Side-chain replacements in a nanobody against a Laribacter protein

The target was the putative pterin-4-alpha-carbinolamine dehydratase from Laribacter.

Target sequence: MNPLVHQHCQTSAPPLTAADIHTLSLLVPAWKTDTGSLVRTFDFADYAATMAFAGAISWLAVRENHHPDLGIHFNRVVVHYSTHDAGGLTRNDFVCAAKLDLLYLL

Starting nanobody, numbered sequentially along the chain: EVQLVESGGRLVRTGGSLRLSCAASGSIDDDTVVGWFRQAPGKEREVVALISAEDGDTWHADFVKGRFTISRDNAKNTVYLQMNSLKPEDTAVYYCAALDYTTAKVYWGQGTQVTVSS

Modelled complex:
């Protein structure tokens, strides 16, 4: 059970330490982590499915008030989370990544 | 534990309308997203519309915007999909699903067939 999925993004979150990033990355193993961003690619069979998921991501981002950068291709969405105001990764990035992981299972 | 049962799928003519129902048994907490999904023969399942149990906020995929509307009746613990201006390409099995962010669990119904004839 991933504890991040029931949390919500906060208006102001401090930058994470390297130890915190390591610990949190274990909860979102499909995401590539570093000190600056979280990245995951979501694959789809066709453009219609790809665009539908990108729209659902957008809906979640507005609801959490925390927005990823999206690379949208014919059959995949590349999602980048980071917190520019904090100069790196925050807990919000991991919370939203975990929520997207669960959304993708739909 | 939540069980979802879809109903209302049937054969309709192009341009027709249909309302699907998704009755939930069990508790749906506020941190749950409920949605309608569809799967046409030989294609992958795709998201059609979502609704938040928290505040009723909705989202619809572009391919159904203006034609389909998701809604929820809290008293009946039921989520609906109103489908207007139906096209043959809307033919699919329609599934209701709930994503419970509190428990990190996904629940699926068994599906209801919608067939749109030309």
């Amino acid at each position: 059970m991933n504890p991040l999925v029931h949390q919500h993004c906060q208006t102001s979150a401090p930058p994470l330490t390297a130890a915190d990033i390591h610990t949190l990355s274990l909860l979102v193993p499909a995401w590539k982590t570093d000190t600056g961003s979280l990245v995951r690619t979501f694959d789809f069979a066709d453009y219609a499915a790809t665009m539908a998921f990108a729209g659902a991501i957008s809906w979640l981002a507005v609801r959490e008030n925390h927005h990823p950068d999206l690379g949208i291709h014919f059959n995949r969405v590349v999602v980048h989370y980071s917190t520019h105001d904090a100069g790196g990764l925050t807990r919000n990035d991991f919370v939203c990544a975990a929520k997207l992981d669960l959304l993708y299972l739909l | 534990e939540v069980q979802l049962v879809e109903s209302g799928g049937r054969l309709v003519r192009t341009g027709g309308s249909l309302r699907l129902s998704c009755a939930a048994s069990g508790s749906i907490d506020d941190d749950t997203v409920v949605g309608w999904f569809r799967q046409a023969p030989g294609k992958e399942r795709e998201v059609v519309a979502l609704i938040s149990a928290e505040d009723g906020d909705t989202w619809h995929a572009d391919f159904v915007k203006g034609r389909f509307t998701i809604s929820r009746d809290n008293a009946k613990n039921t989520v609906y999909l109103q489908m207007n201006s139906l096209k043959p390409e809307d033919t699919a099995v329609y599934y209701c699903a709930a994503l419970d962010y509190t428990t990190a669990k996904v629940y699926w119904g068994q599906g209801t067939q919608v067939t749109v004839s030309s």

All structures and changes in binding described here were predicted by computation, not measured.

1. The first mutant changed binder aspartate 57 to serine, tyrosine 101 to tryptophan and threonine 102 to alanine. It was predicted to perform far worse than the starting design, which remained the current lead. In CDR2, Asp57 had hydrogen-bonded to target Trp59 and formed a salt bridge with target Arg63. In CDR3, Tyr101 had rested against target Val5, Lys99 and Leu102, while Thr102 only grazed target His6. Serine could not supply the salt bridge, but the mutant had no reliable modelled complex to confirm a cause.

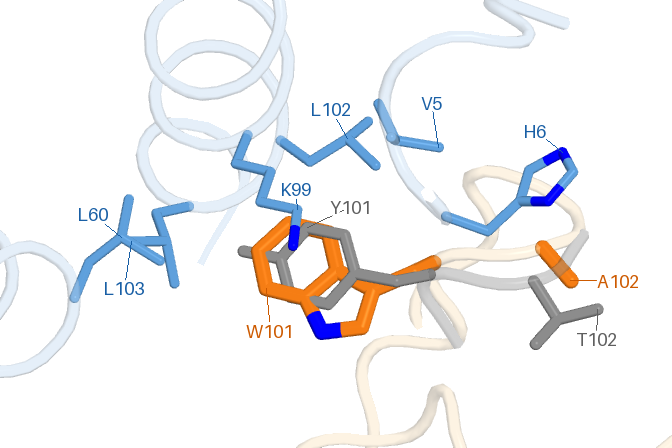
Tyrosine 101 to tryptophan and threonine 102 to alanine, with old side chains gray, new ones orange, and target residues including Val5, His6 and Lys99 blue. Here and below, any dashes link polar atoms that lie close in one sampled model; only those that persist from model to model count as bonds in the text.

2. Binder aspartate 31 to glutamate, serine 52 to glutamate and tyrosine 101 to arginine came next. Predicted affinity was greatly reduced. Ser52 in CDR2 had touched target Trp59 and hydrogen-bonded to target Arg63, whereas Asp31 in CDR1 only brushed target His6 and His8. Arginine at binder position 101 may have been repelled by target Lys99, although the mutant could not be placed with confidence.

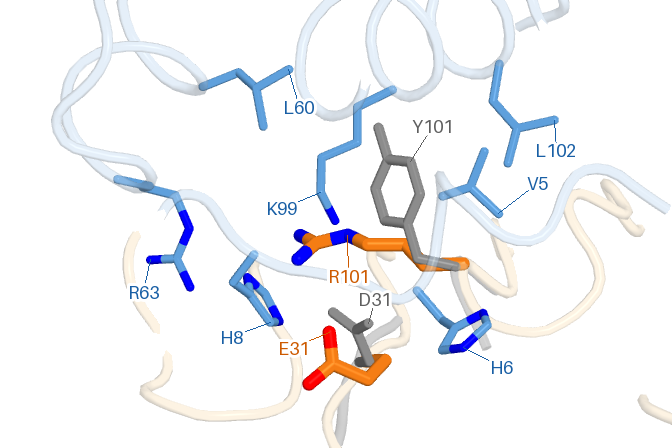
Tyrosine 101 to arginine and aspartate 31 to glutamate, overlaid on the earlier pose near target His6, His8 and Lys99.

3. Changing binder aspartate 55 to glycine, leucine 99 to glycine and alanine 104 to tyrosine made for a much worse predicted binder. Asp55 had paired with target Arg63, Leu99 had nestled among target Leu102, Leu103 and Leu106, and Ala104 had met target Met1. No dependable arrangement emerged. Since glycine has no side chain, the mutant plausibly lost both a charge pair and a hydrophobic contact.

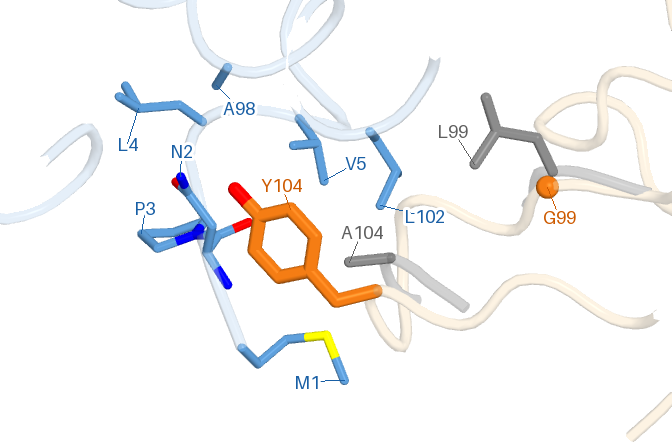
Alanine 104 to tyrosine and leucine 99 to glycine, overlaid on the earlier pose near target Met1, Val5 and Leu102.

4. Leucine 50 to aspartate and isoleucine 51 to valine, both in CDR2, were expected to leave the nanobody binding far less tightly. Leu50 had lain against target Trp59, which Ile51 scarcely reached. The new contacts were uncertain, but burying a carboxylate against an aromatic ring is generally costly, making the aspartate the likelier cause.

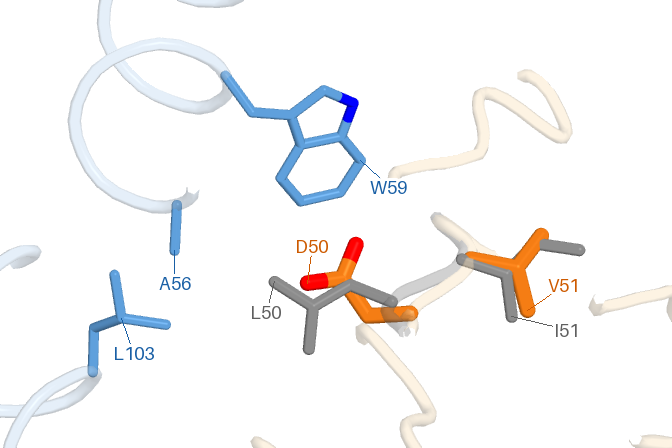
Leucine 50 to aspartate and isoleucine 51 to valine, overlaid on the earlier pose near target Ala56, Trp59 and Leu103.

5. The mutant with binder serine 52 to tyrosine and tryptophan 59 to valine performed far worse than the current lead in the predictions. The binder's Trp59 had covered target Ala52, Gly55, Ala56 and Trp59 and hydrogen-bonded to the backbone of that glycine. Small residues on a helix leave room for a broad ring, and valine probably could not fill it. Without a trustworthy complex, the effect of the binder's new Tyr52 stayed unknown.

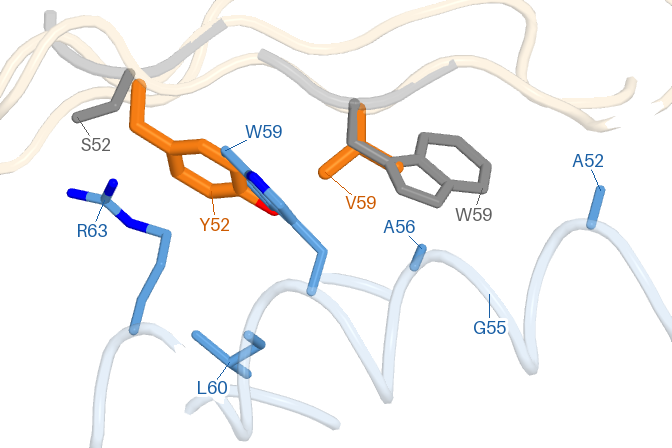
Serine 52 to tyrosine and tryptophan 59 to valine, overlaid on the earlier pose near target Gly55, Trp59 and Arg63.

6. After binder aspartate 31 to leucine and tyrosine 101 to lysine, computed affinity fell sharply. Besides its nonpolar contacts, Tyr101 had made a hydrogen bond to the backbone of target Lys99. A lysine there might have brought two positive charges together, but the mutant's position on the target was unresolved, and the binder's Leu31 could also have contributed.

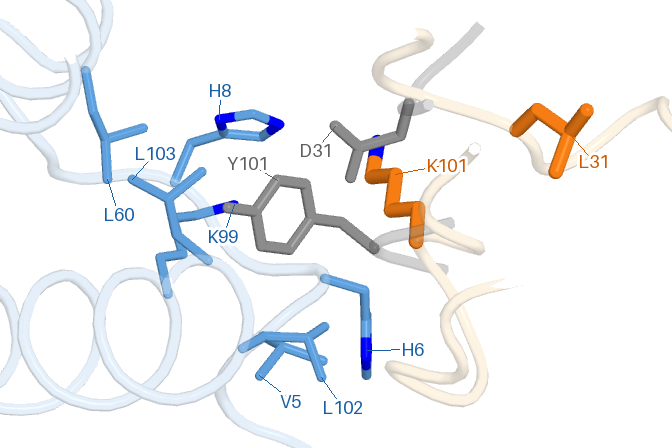
Tyrosine 101 to lysine and aspartate 31 to leucine, overlaid on the earlier pose near target His6, His8 and Lys99.

7. Binder serine 52 to tryptophan, aspartate 57 to glutamine and alanine 104 to tyrosine together gave a far weaker modelled binder. Ser52 and Asp57 had both engaged target Trp59 and Arg63. Glutamine removed a negative charge there, and rigid rings may have fitted poorly at binder positions 52 and 104. No convincing complex was available to separate these possibilities.

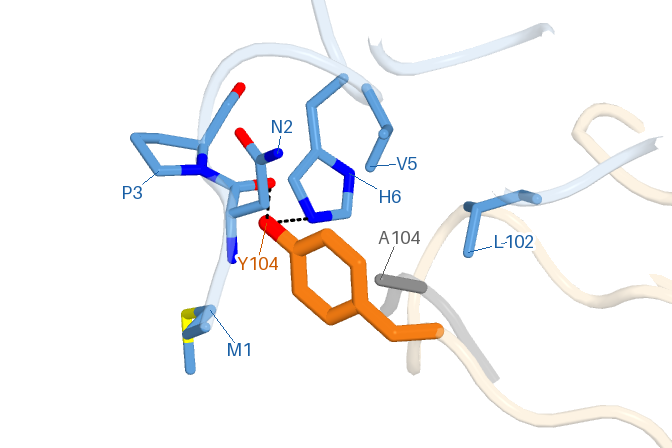
Alanine 104 to tyrosine, near target Met1, Asn2 and Leu102.

8. Aspartate 31 to serine and aspartate 100 to threonine were predicted to leave the nanobody holding the target much less tightly. Asp31 had only skimmed target His6 and His8, and Asp100 had done the same at target Leu102. The mutant had no well-defined placement, and such faint contacts did not explain so large a loss.

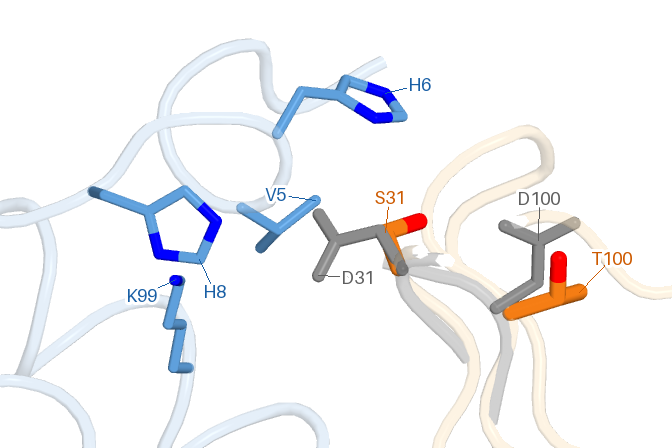
Aspartate 31 to serine and aspartate 100 to threonine, near target His6, His8 and Lys99.

9. With binder leucine 99 to isoleucine and tyrosine 101 to lysine, predicted performance was far below that of the current lead. Isoleucine branches closer to the backbone and may have fitted the target's three leucines less well, though the new geometry was unreliable. This was also the third loss involving a positive residue at binder position 101, consistent with repulsion from target Lys99.

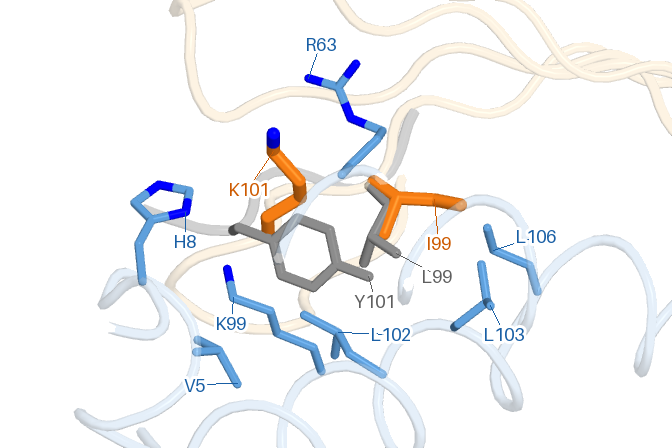
Tyrosine 101 to lysine and leucine 99 to isoleucine, overlaid on the earlier pose near target Lys99, Leu102, Leu103 and Leu106.

10. Following binder threonine 32 to serine and serine 52 to arginine, predicted affinity improved. Position 32 made no lasting target contact in either form. Arg52 lay against target Trp59 and hydrogen-bonded to its backbone, while binder Val106 gained contact with target Leu105. However, Arg52 sat near the like charge of target Arg63, binder Asp55 and Asp57 lost their salt bridges, and binder Trp59 lost its hydrogen bond to target Gly55. The contacts therefore explained the gain only partly. Both replacements were carried forward in the current lead.

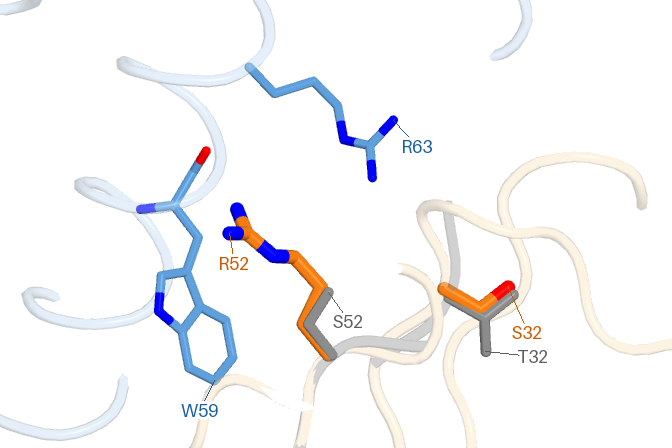
Serine 52 to arginine and threonine 32 to serine, with the old binder overlaid on the new pose near target Trp59 and Arg63.

11. Binder threonine 58 to alanine, tyrosine 101 to glutamate and threonine 102 to aspartate made for a far better predicted binder. Position 58 stayed at the fringe of target Trp59. Glu101 kept the tyrosine's contact with target Leu102 but not those with His6 and Lys99. Asp102 both hydrogen-bonded to target His6 and pressed against it, where threonine had offered a backbone hydrogen bond. Elsewhere in the binder, Asp31 closed on target His6, Asp55 and Asp57 regained their salt bridges to target Arg63, and Leu99 lost contact with target Leu103. Added negative charge plausibly suited this histidine and lysine region, though no replacement was isolated. All three entered the current lead.

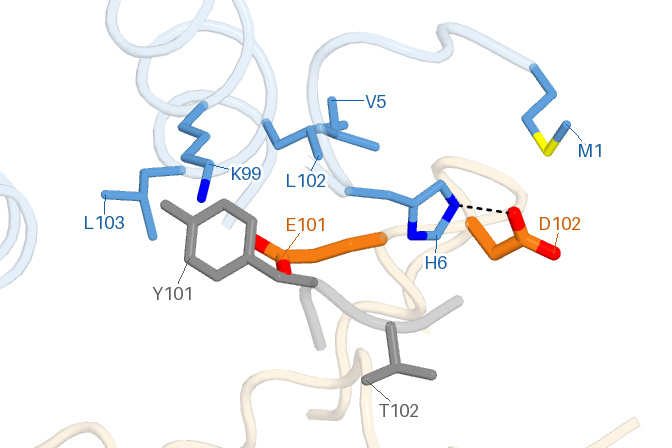
Tyrosine 101 to glutamate and threonine 102 to aspartate, near target His6, Lys99 and Leu102.

12. Aspartate 57 to serine and valine 106 to alanine were expected to loosen the nanobody's hold greatly. In the current lead, Asp57 engaged target Trp59 and Arg63, and Val106 leaned on target Leu105. The mutant could not be positioned reliably, but the shorter side chains probably gave up a salt bridge at one site and nonpolar contact at the other.

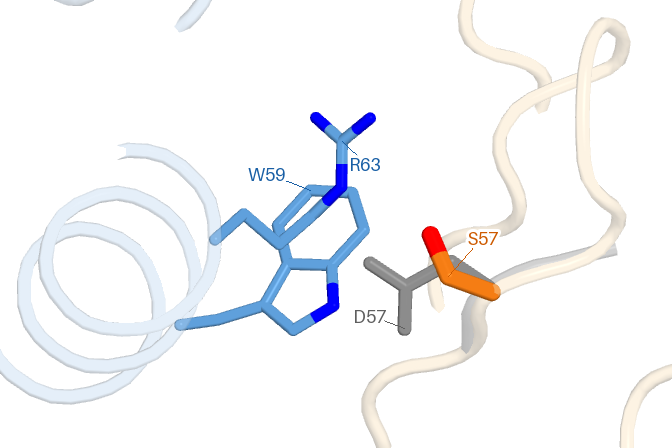
Aspartate 57 to serine, near target Trp59 and Arg63.

13. The mutant with binder aspartate 30 to serine and valine 33 to isoleucine was predicted to perform on par with the current lead. Position 30 had no persistent contact before or after. Val33 had rested on target Trp59, whereas Ile33 lightly touched target Leu103 and Leu106, and binder Val106 picked up contact with target Leu106. These small shifts may have cancelled out. Neither replacement was kept.

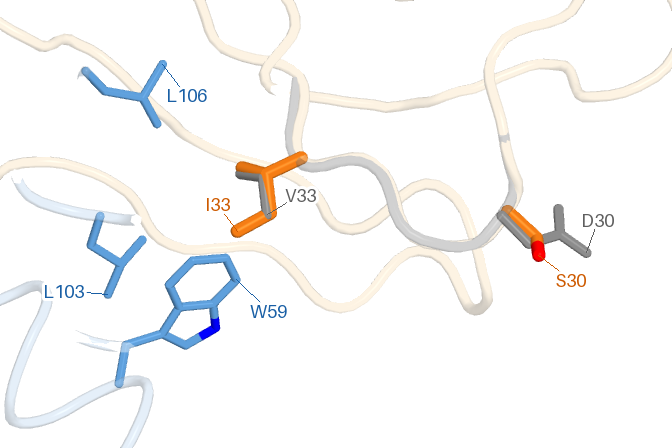
Valine 33 to isoleucine and aspartate 30 to serine, with target Trp59, Leu103 and Leu106.

14. When binder valine 33 to isoleucine was paired with aspartate 57 to serine, computed affinity dropped steeply. Ile33 made only glancing contacts. Ser57 kept a hydrogen bond to target Trp59 but lost the aspartate's close fit against that residue and its salt bridge to target Arg63. Because Ile33 had been tolerated in the previous mutant, the serine was the probable cause.

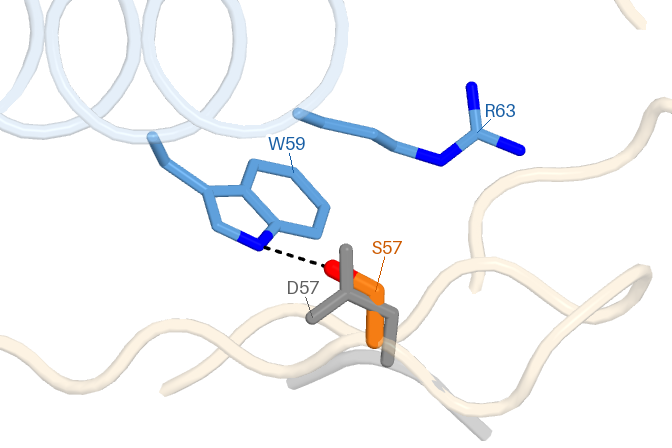
Aspartate 57 to serine, beside target Trp59 and Arg63.

15. Binder leucine 50 to isoleucine, alanine 58 to valine and leucine 99 to isoleucine produced a much poorer predicted binder. Leu50 had sat against target Trp59, with Ala58 at its edge, and Leu99 against target Leu102 and Leu106. Each replacement stayed hydrophobic but added a branch next to the backbone. Shape may thus have mattered, although no credible complex showed where.

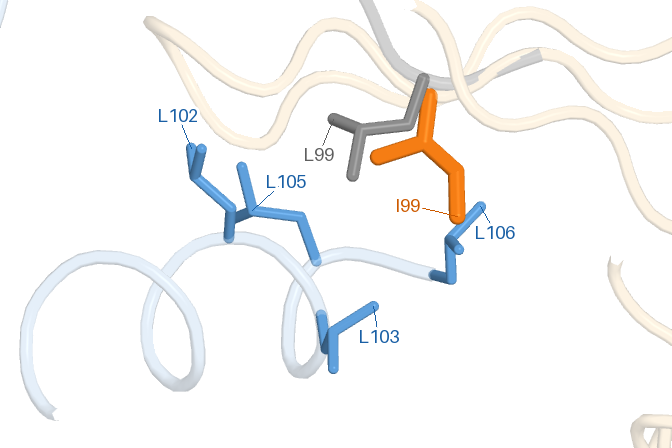
Leucine 99 to isoleucine, overlaid on the earlier pose near target Leu102, Leu103 and Leu106.

16. Valine 33 to isoleucine, aspartate 57 to serine and alanine 104 to glutamate left the nanobody binding far less tightly in the model. Ile33 preserved the contact with target Trp59. Ala104 had hardly reached target Leu102 and Leu105, while Glu104 lay against that Leu102 and hydrogen-bonded to the backbone of target Asn2. Binder Val106 also gained target Leu106. These additions apparently did not compensate for Ser57 retaining only its hydrogen bond and binder Asp31 losing its close contact with target His6.

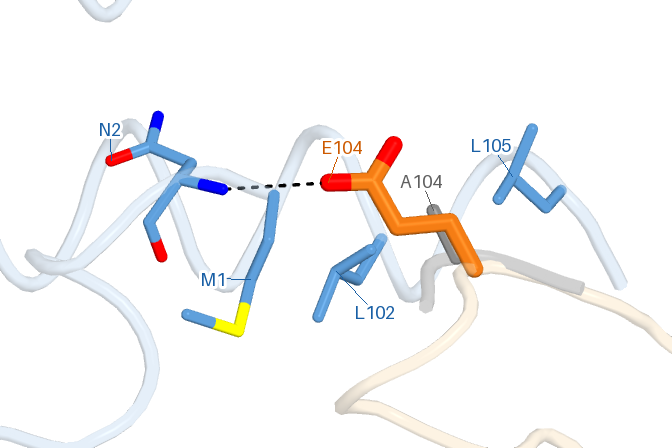
Alanine 104 to glutamate, near target Asn2, Leu102 and Leu105.

17. The mutant carrying just binder aspartate 57 to serine and alanine 104 to glutamate was predicted to fare far worse than the current lead. Glu104 contacted target Met1, Leu102 and the Asn2 backbone, but Ser57 again lacked the salt bridge, and binder Asp31 again slipped from target His6. The loss thus did not require Ile33 in the binder, which strengthened the case against Ser57, although that replacement was never tested alone.

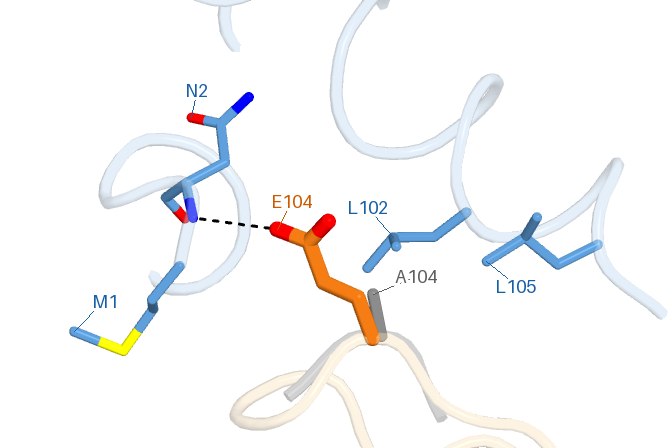
Alanine 104 to glutamate, near target Met1, Asn2 and Leu102.

The best design overall was mutant 11, predicted to bind far better than the starting nanobody. It carried threonine 32 to serine, serine 52 to arginine, threonine 58 to alanine, tyrosine 101 to glutamate and threonine 102 to aspartate.

Final sequence: EVQLVESGGRLVRTGGSLRLSCAASGSIDDDSVVGWFRQAPGKEREVVALIRAEDGDAWHADFVKGRFTISRDNAKNTVYLQMNSLKPEDTAVYYCAALDEDTAKVYWGQGTQVTVSS

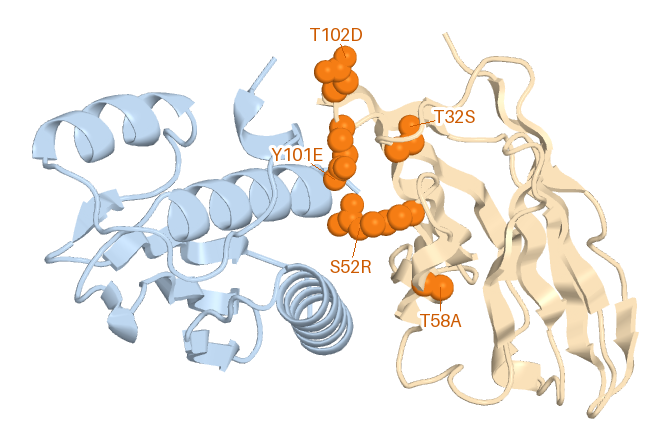
The whole final complex, with the target pale blue, the binder pale orange and side chains that differ from the start as orange spheres.

The predictions favored a binder that surrounded target Trp59 with close-fitting side chains and offered negative charge to target Arg63. Binder Val33, Leu50, Arg52 and Trp59 did the first job, Glu54 and Asp55 did the second, and Asp57 did both. Every mutant that replaced Asp57 fared much worse. At binder position 52, flexible arginine accompanied a gain, whereas glutamate and aromatic rings appeared only in losing combinations.

Along the target's Leu102, Leu105 and Leu106, the predictions favored nonpolar partners, supplied by binder Phe37, Leu99 and Val106. Near target His6 and Lys99, they favored acidic residues at binder positions 31, 101 and 102. Binder changes to avoid, judging from combined replacements, were positive charge at 101, charge at 50, isoleucine for leucine at 50 or 99, loss of aspartate at 55, 57 or 100, and smaller side chains at 59, 99 or 106.